# Side-chain changes in a minibinder modelled against a VapC toxin

The target was a VapC family toxin from a type II toxin-antitoxin system of the Rhizobium/Agrobacterium group: MTLVIDASITASWLLPDEQSAGGQAWFTKTLRQGAAVPAIWQYEVRNILRICEKRGRLGPVGIVKALETLASLPIVTASMEGWDHIMWLSARHTLTIYDAAYLELALRVDGQLATFDRALAAAAQANGVLACV

The starting design was an 83-residue minibinder: SQAEKDAQKEALFATFFDYFMALMYAAEGEEGAKAKAKELLEKIKEMVKAQELSQKEKIMIASFAKLGADEELTAQFEEIAKQ

Modelled complex:
């Protein structure tokens, strides 16, 4: 079953002050079975790293290393599609378009969505696609 | 037993998490992180020898060894991945 991860899961791997036992478990599961992400994930990850740099927690060398490390993980970026369904899910569950893209992907691939975001998790649960570790 | 093999593989992937974290801290210049990363790679090397790994897993492990810039360990994992 395909695992879909969001930016909150990924941030728990990249940010020392966001680490948790849950984040480690999702990293291990991603290594074991791989994961899929929508295209927006690529932007969100880079934005997280840029914010870390502005806060002085990460330098340019650290950003390059983080991106290289992420690229070595078995994470596949899905094609951009499903826009009508994304718009519908966003309206139905009061999600941002960005969060709805994750939910749409999980539904489209008959997968499960891992997230620490409470609103997105609730929407995933309502649709029967919330992942468990 | 299969349960023991699954637990050993889970321990291997958890060690890779620690390695991933050590690489991030080493890139930030955190004291001791580079030595920790080297220690974890040696631990991973021993764990890999004791386990039956899929081709996908072997390739992934070789990719991580490259990130550590350890050419000897990278070559070892790449050879394993070819089997």
């Amino acid at each position: 079953m395909t695992l879909v991860i969001d930016a909150s899961i990924t941030a728990s791997w990249l940010l020392p002050d966001e680490q948790s036992a849950g984040g480690q478990a999702w990293f291990t599961k991603t290594l074991r079975q791989g994961a899929a992400v929508p295209a927006i994930w690529q932007y969100e990850v880079r934005n997280i790293l840029r914010i870390c740099e502005k806060r002085g927690r990460l330098g340019p060398v650290g950003i390059v290393k983080a991106l290289e490390t992420l690229a070595s993980l078995p994470i596949v970026t899905a094609s951009m599609e499903g826009w009508d369904h994304i718009m519908w899910l966003s309206a139905r569950h009061t999600l941002t378009i960005y969060d709805a893209a994750y939910l749409e992907l999980a539904l489209r691939v008959d997968g499960q969505l891992a997230t620490f975001d409470r609103a997105l998790a609730a929407a995933a649960q309502a649709n029967g696609v919330l992942a468990c570790v | 037993s299969q349960a023991e093999k699954d637990a050993q593989k889970e321990a291997l992937f958890a060690t890779f998490f620690d390695y991933f974290m050590a690489l991030m801290y080493a890139a930030e210049g955190e004291e001791g992180a580079k030595a920790k990363a080297k220690e974890l790679l040696e631990k991973i090397k021993e764990m890999v020898k004791a386990q039956e790994l899929s081709q996908k897993e072997k390739i992934m492990i070789a990719s991580f060894a490259k990130l550590g810039a350890d050419e000897e360990l990278t070559a070892q994992f790449e050879e394993i991945a070819k089997q």

The binder's first helix lay across target helices and loops. Its Phe13, Phe17, Phe20, Met21 and Met24 covered a largely hydrophobic surface that included target Trp13, Leu14, Phe27 and Leu31, flanked by target Arg32 at one end and the Leu58–Gly59 loop at the other. The binder's third helix contributed Met60, Phe64 and Leu67.

All structures and effects on binding were computed from predicted models of the interface, and none was measured. Each design carried binder mutations and was compared with its parent, the best design up to that point.

1. Ala14→Trp enlarged a first-helix residue that only grazed target Gln24 and Thr28. With this mutation in the binder, predicted binding stayed put, and the parent was kept. The indole rested against target Gln24, probably too peripheral a contact to matter.

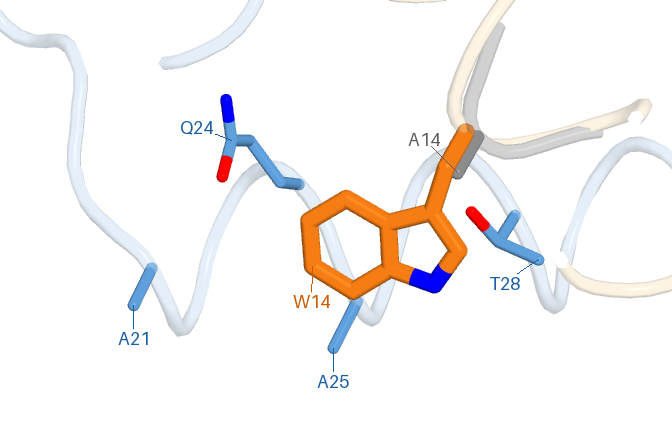
Ala14→Trp near target Gln24 and Thr28, with the old side chain gray, the new one orange and target residues blue. Here and below, any dashes link polar atoms that lie close in one sampled model; the description keeps to bonds found in a majority of the models.

2. Phe64→Ile removed a third-helix ring that lay against target Leu31, Ser72 and Leu73. Taken on its own, the mutation appeared binding-neutral in the model and was not adopted. Isoleucine reached only target Leu31, suggesting that the ring's other contacts were dispensable.

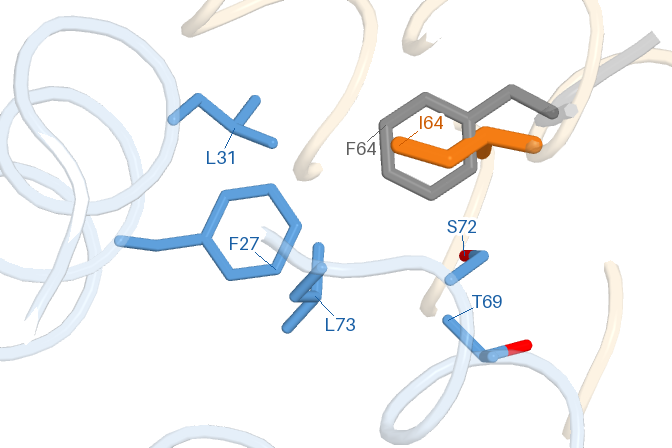
Phe64→Ile beside target Leu31, Ser72 and Leu73.

3. Phe16→Glu/Met21→Leu altered the first helix, where Phe16 had brushed target Phe27 and Leu31, and Met21 had met target Trp13 and Gln19. Following these mutations, the target was predicted to be bound worse than by the parent, which stayed. The binder could not be placed reliably. A charge beside hydrophobic residues may have been costly, but neither mutation was tested alone.

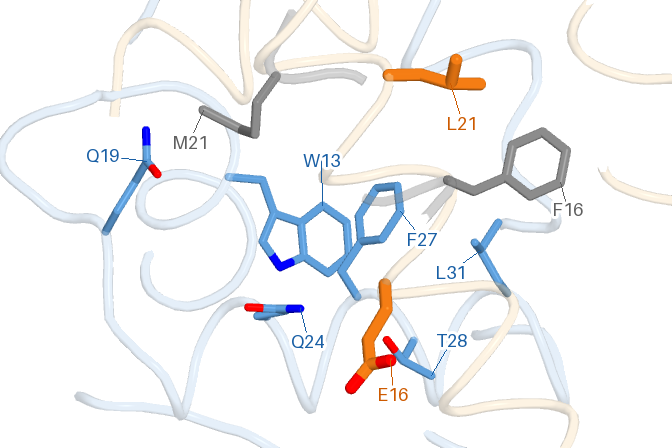
Phe16→Glu/Met21→Leu laid onto the parent's pose, with target Trp13, Gln19, Phe27 and Leu31.

4. Met24→Leu/Tyr25→Thr/Glu28→Leu/Leu67→His changed both contacting helices. Met24 had touched target Leu14 and Ala66, while Tyr25, Glu28 and Leu67 had hydrogen-bonded to target Gln19, Gly59 and Lys65, respectively. When these mutations were made, predicted binding went down, and they were discarded. The modelled placement was too uncertain for contacts to explain the loss.

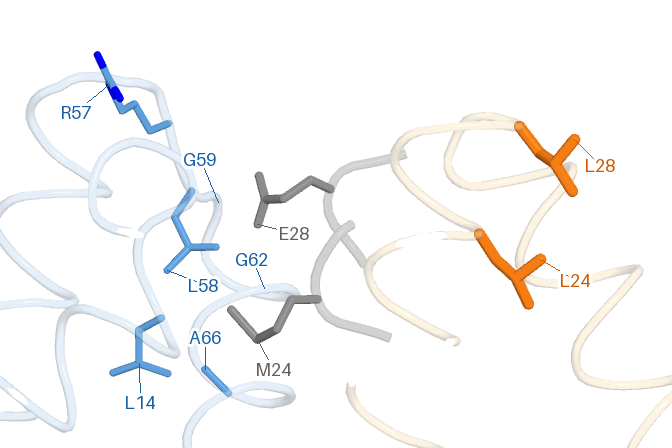
Met24→Leu/Glu28→Leu superimposed on the parent's pose, with target Leu14, Leu58, Gly59 and Ala66.

5. Glu28→His replaced an acid, late in the first helix, that touched target Leu58 and hydrogen-bonded to the Gly59 backbone. By itself, it appeared to favor binding strongly in the model, and this design became the parent. Histidine bonded to the backbone of target Leu14 and sat against target Pro16 and Leu58, so its compact polar ring may have bridged the two loops. Binder Phe20 also gained contact with target Leu70 and Leu73.

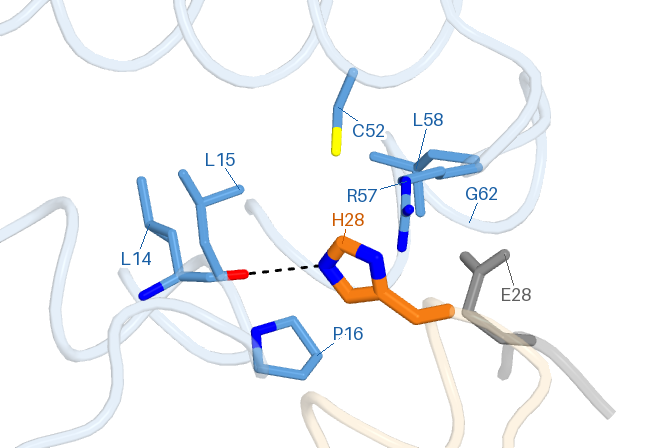
Glu28→His among target Leu14, Pro16 and Leu58.

6. Phe17→Met/Ser63→Phe changed a first-helix ring lying on target Gln19, Gln24 and Phe27, and a third-helix serine that skimmed target Ser72. After these mutations, the target was expected to be bound far worse than by the parent, so both were dropped. No dependable binding arrangement emerged, leaving the lost ring and the added bulk as possible causes.

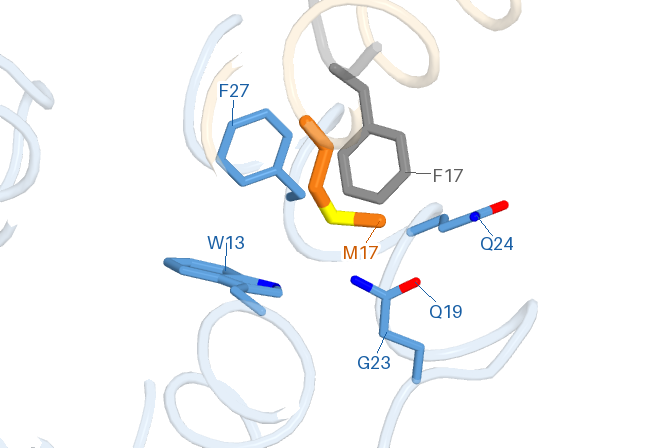
Phe17→Met with target Gln19, Gln24 and Phe27.

7. Phe17→Tyr added a hydroxyl to that same ring on target Gln19, Gln24 and Phe27. With this mutation, predicted binding went up, giving a new parent. Tyrosine preserved the packing and hydrogen-bonded to target Gln19. An aromatic ring with a polar tip plausibly suited this mix of aromatic and amide neighbors.

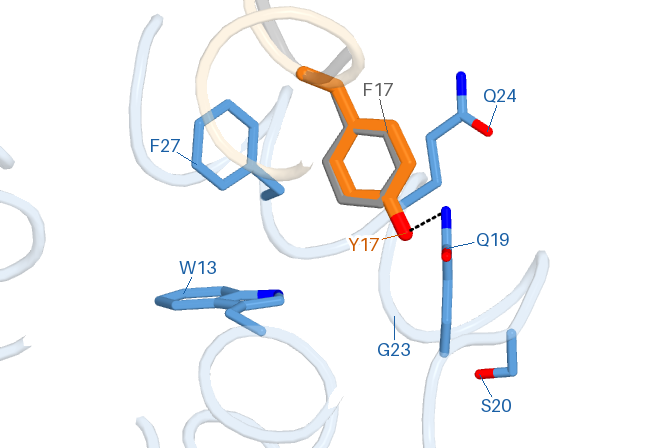
Phe17→Tyr with target Trp13, Gln19, Gln24 and Phe27.

8. Phe20→Ile/Met24→Gln/Met60→Leu/Leu67→Asn reworked the hydrophobic face. Phe20 had reached target Trp13, Phe27, Thr69, Leu70 and Leu73, and the others had touched residues including target Leu14, Leu31 and Glu68, respectively. Taken together, the mutations appeared to disfavor modelled binding strongly and were rejected. Ile20 retained only target Thr69, and Gln24 shifted to target Pro16. Lost nonpolar packing probably outweighed the hydrogen bonds that Asn67 made.

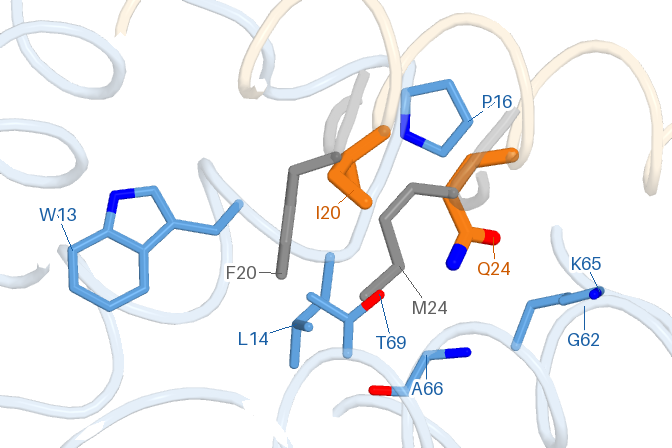
Phe20→Ile/Met24→Gln with target Trp13, Leu14, Pro16 and Thr69.

9. Ala14→Lys put a long, charged side chain where alanine had scarcely reached target Gln24. Following this mutation, the target was predicted to be bound about as well as by the parent, which was retained. Lysine also just grazed that glutamine, consistent with a tolerant position at the rim.

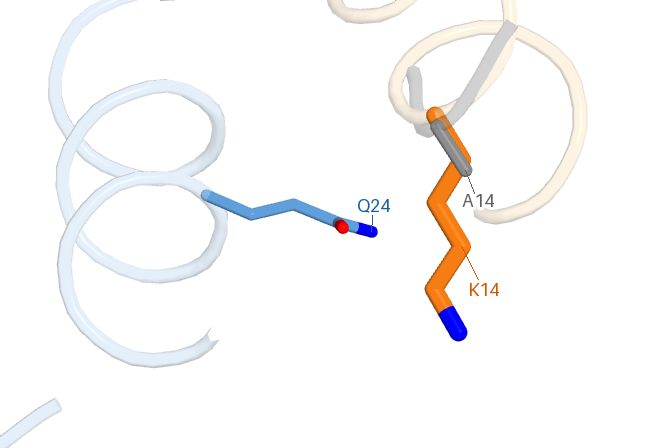
Ala14→Lys beside target Gln24.

10. Phe13→Leu/Ala69→Val changed a first-helix ring resting on target Thr28, Leu31 and Arg32, and a loop residue with no lasting target contact. When both were made, computed binding stayed level, and neither was kept. Leucine touched the same target residues, suggesting that an aliphatic side chain could do the ring's job.

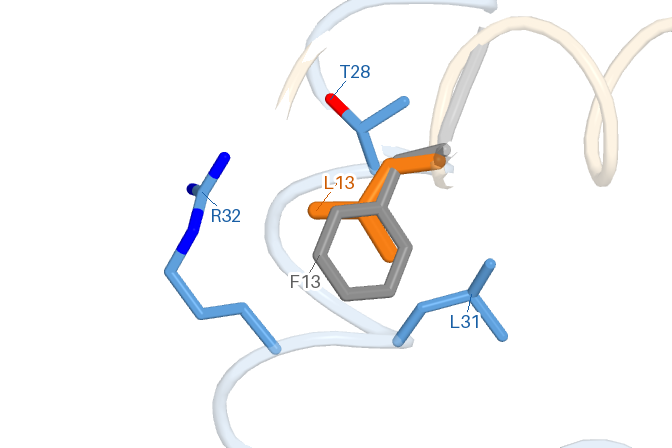
Phe13→Leu against target Thr28, Leu31 and Arg32.

11. Met21→His/His28→Ile replaced the methionine on target Trp13 and Gln19 and the histidine bonded to the backbone of target Leu14. As a pair, they appeared to disfavor binding sharply in the model and were set aside. Ile28 still met target Pro16 and Leu58, but its side chain could not hydrogen-bond. His21 bonded to the backbone of target Trp13, while binder Tyr17 lost its bond to target Gln19. Either removing polarity at 28 or adding it at 21 could have been responsible.

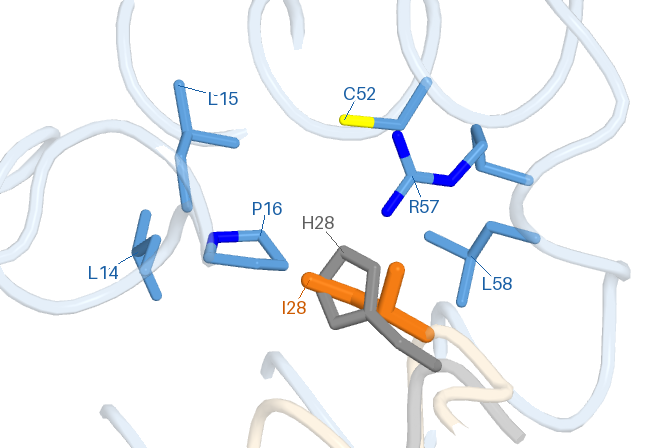
His28→Ile among target Leu14, Pro16 and Leu58.

12. Tyr17→Gln removed the ring that lay on target Gln19, Gln24 and Phe27 and bonded to the first of them. Following this mutation, the target was predicted to be bound far worse than by the parent, so tyrosine stayed. Glutamine hydrogen-bonded to both target glutamines but packed only against target Phe27. Hydrogen bonds apparently could not replace a broad aromatic surface.

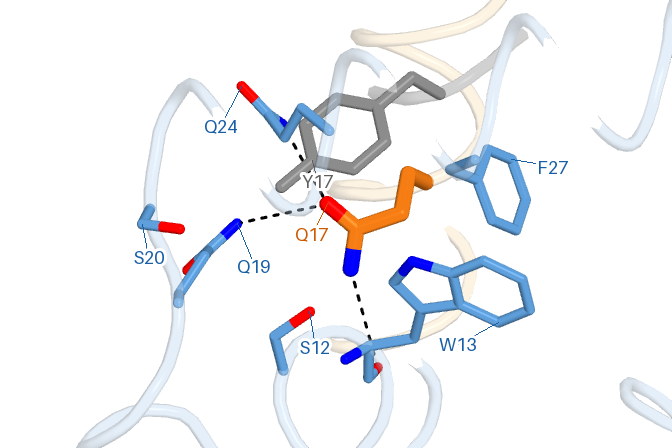
Tyr17→Gln with target Gln19, Gln24 and Phe27.

13. Tyr25→Lys/His28→Glu replaced two rings touching target Pro16, with Tyr25 also bonded to target Gln19 and His28 to the target Leu14 backbone. With both mutations, predicted binding rose, and this design became the parent. Lys25 stayed on target Pro16, while Glu28 met target Leu58 and bonded to the backbone of target Gly59 and Gly62. Backbone amides are good partners for a carboxylate, but histidine had earlier outranked glutamate here, so the gain may have come from Lys25 or from the pairing.

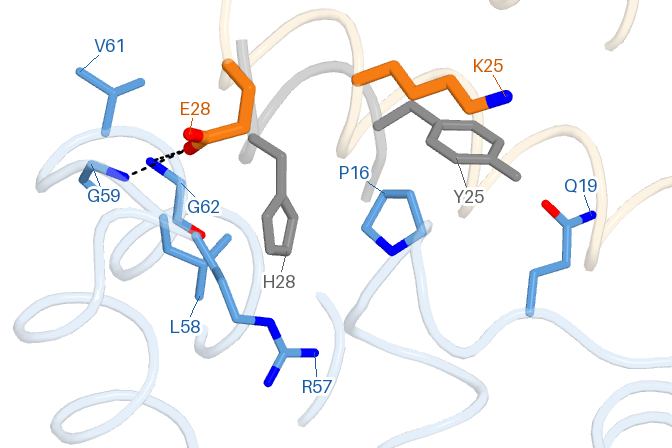
Tyr25→Lys/His28→Glu with target Pro16, Leu58, Gly59 and Gly62.

14. Glu10→Asp/Met24→Ile/Lys45→Leu/Ala69→Asp combined interface and outlying changes. Glu10 had bonded to target Thr28, Met24 had touched target Pro16, Gly62, Lys65 and Ala66, and the other two had no persistent contact. Taken together, the mutations appeared to favor modelled binding, and all were carried forward. Asp10 formed a salt bridge with target Arg32, and Ile24 reached target Leu14 in place of Gly62. Leu45, in the second helix, stayed clear of the target, and Asp69 only brushed target Lys65. Charge pairing and branched hydrophobic packing may have helped, though neither was isolated.

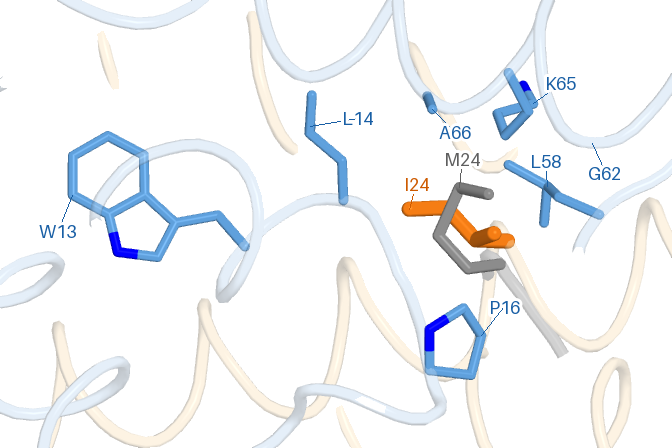
Met24→Ile among target Leu14, Pro16, Lys65 and Ala66.

15. Asp6→Glu/Tyr17→Arg/Met21→Leu/Glu28→Trp spanned the first helix. Asp6 had paired with target Arg32, Tyr17 and Met21 had both covered target Trp13 and Gln19, and Glu28 had bonded to target Gly59 and Gly62. After these mutations, the target was expected to be bound far worse than by the parent, which remained. Glu6 kept the salt bridge, and Trp28 bonded to target Leu14 and spread over the nearby loops. However, Arg17 held only target Gln24 and Phe27, and Leu21 lost target Leu15 and Pro16. Losing the ring at 17 probably contributed, as in design 12.

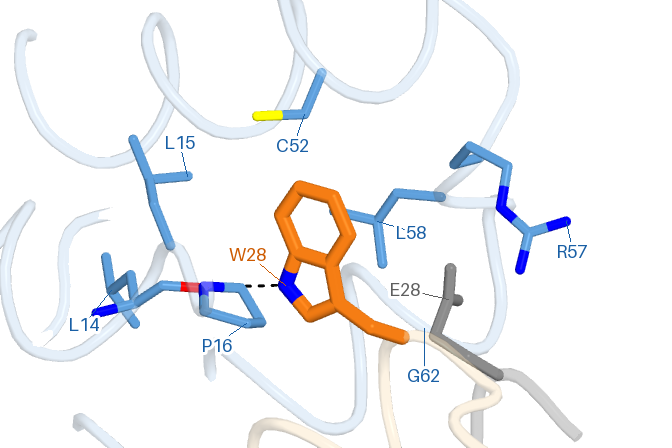
Glu28→Trp with target Leu14, Leu15, Pro16, Cys52, Arg57 and Leu58.

16. Leu23→Val shortened a first-helix residue leaning on target Lys65. With this mutation, predicted binding held steady, and the parent was kept. Valine touched the same lysine, so leucine's extra length seemed unnecessary.

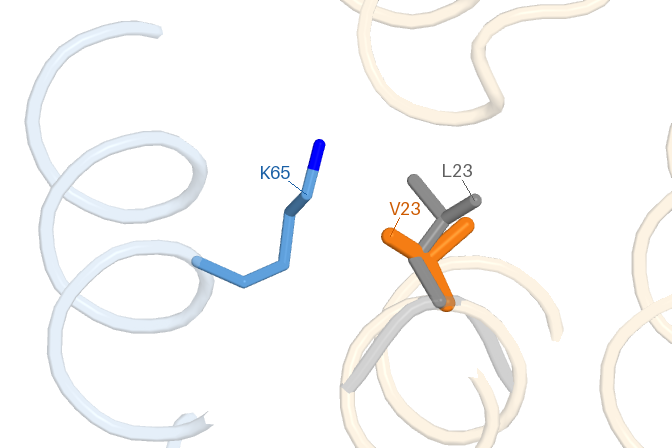
Leu23→Val beside target Lys65.

17. Glu28→Asn shortened and neutralized the residue that touched target Leu58 and bonded to the backbone of target Gly59 and Gly62. Taken on its own, it appeared binding-neutral in the model and was not adopted. Asparagine kept the contact with target Leu58 and the bond to target Gly59, suggesting that a negative charge was not required.

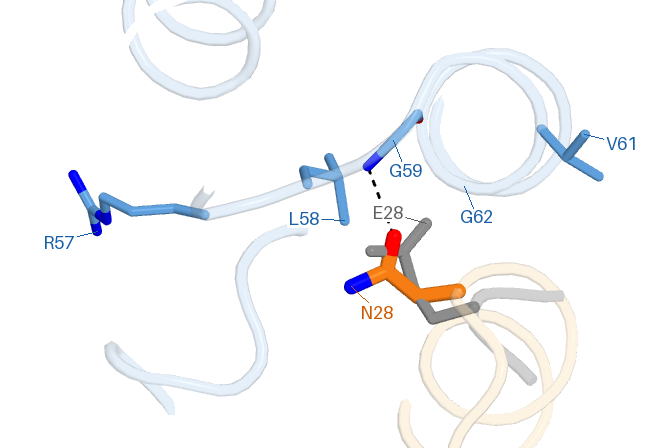
Glu28→Asn with target Leu58, Gly59 and Gly62.

Design 14 was the best overall and was predicted to bind far better than the start, from which it differed by Glu10→Asp/Phe17→Tyr/Met24→Ile/Tyr25→Lys/Lys45→Leu/Ala69→Asp.

Its sequence was: SQAEKDAQKDALFATFYDYFMALIKAAEGEEGAKAKAKELLEKILEMVKAQELSQKEKIMIASFAKLGDDEELTAQFEEIAKQ

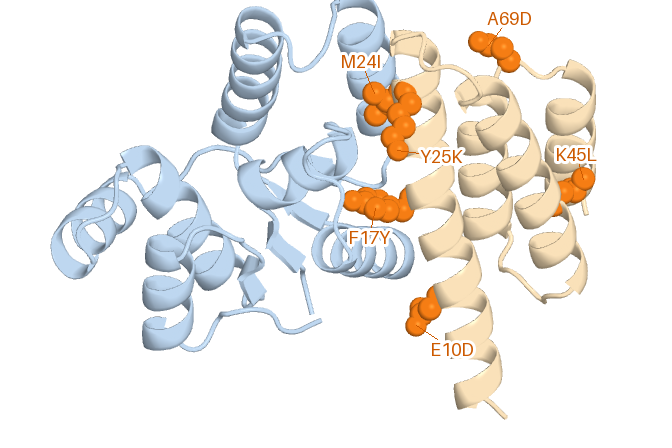
The final complex, with the target pale blue, the binder pale orange and side chains that differ from the start as orange spheres.

The predictions favored a first helix with a hydrophobic center and polar ends. The clearest preference was for an aromatic residue at binder position 17, with tyrosine the best tried, against target Trp13, Gln19, Gln24 and Phe27. Binder Phe20, Met21 and Ile24 completed the center, although those positions were only varied in combinations. At one end, binder Asp6 and Asp10 paired with target Arg32. At the other, binder position 28 did best with a modestly sized side chain able to hydrogen-bond to the target backbone: histidine alongside Tyr25, or glutamate or asparagine alongside Lys25.

Binder Met60, Phe64 and Leu67 added nonpolar support from the third helix. Positions 13, 23 and 64 tolerated smaller hydrophobic residues, and enlarging position 14 brought no predicted gain. The predictions argued against giving up the ring at 17 and, less certainly, against shrinking Phe20, making the center more polar, or placing a nonpolar or very bulky side chain at 28.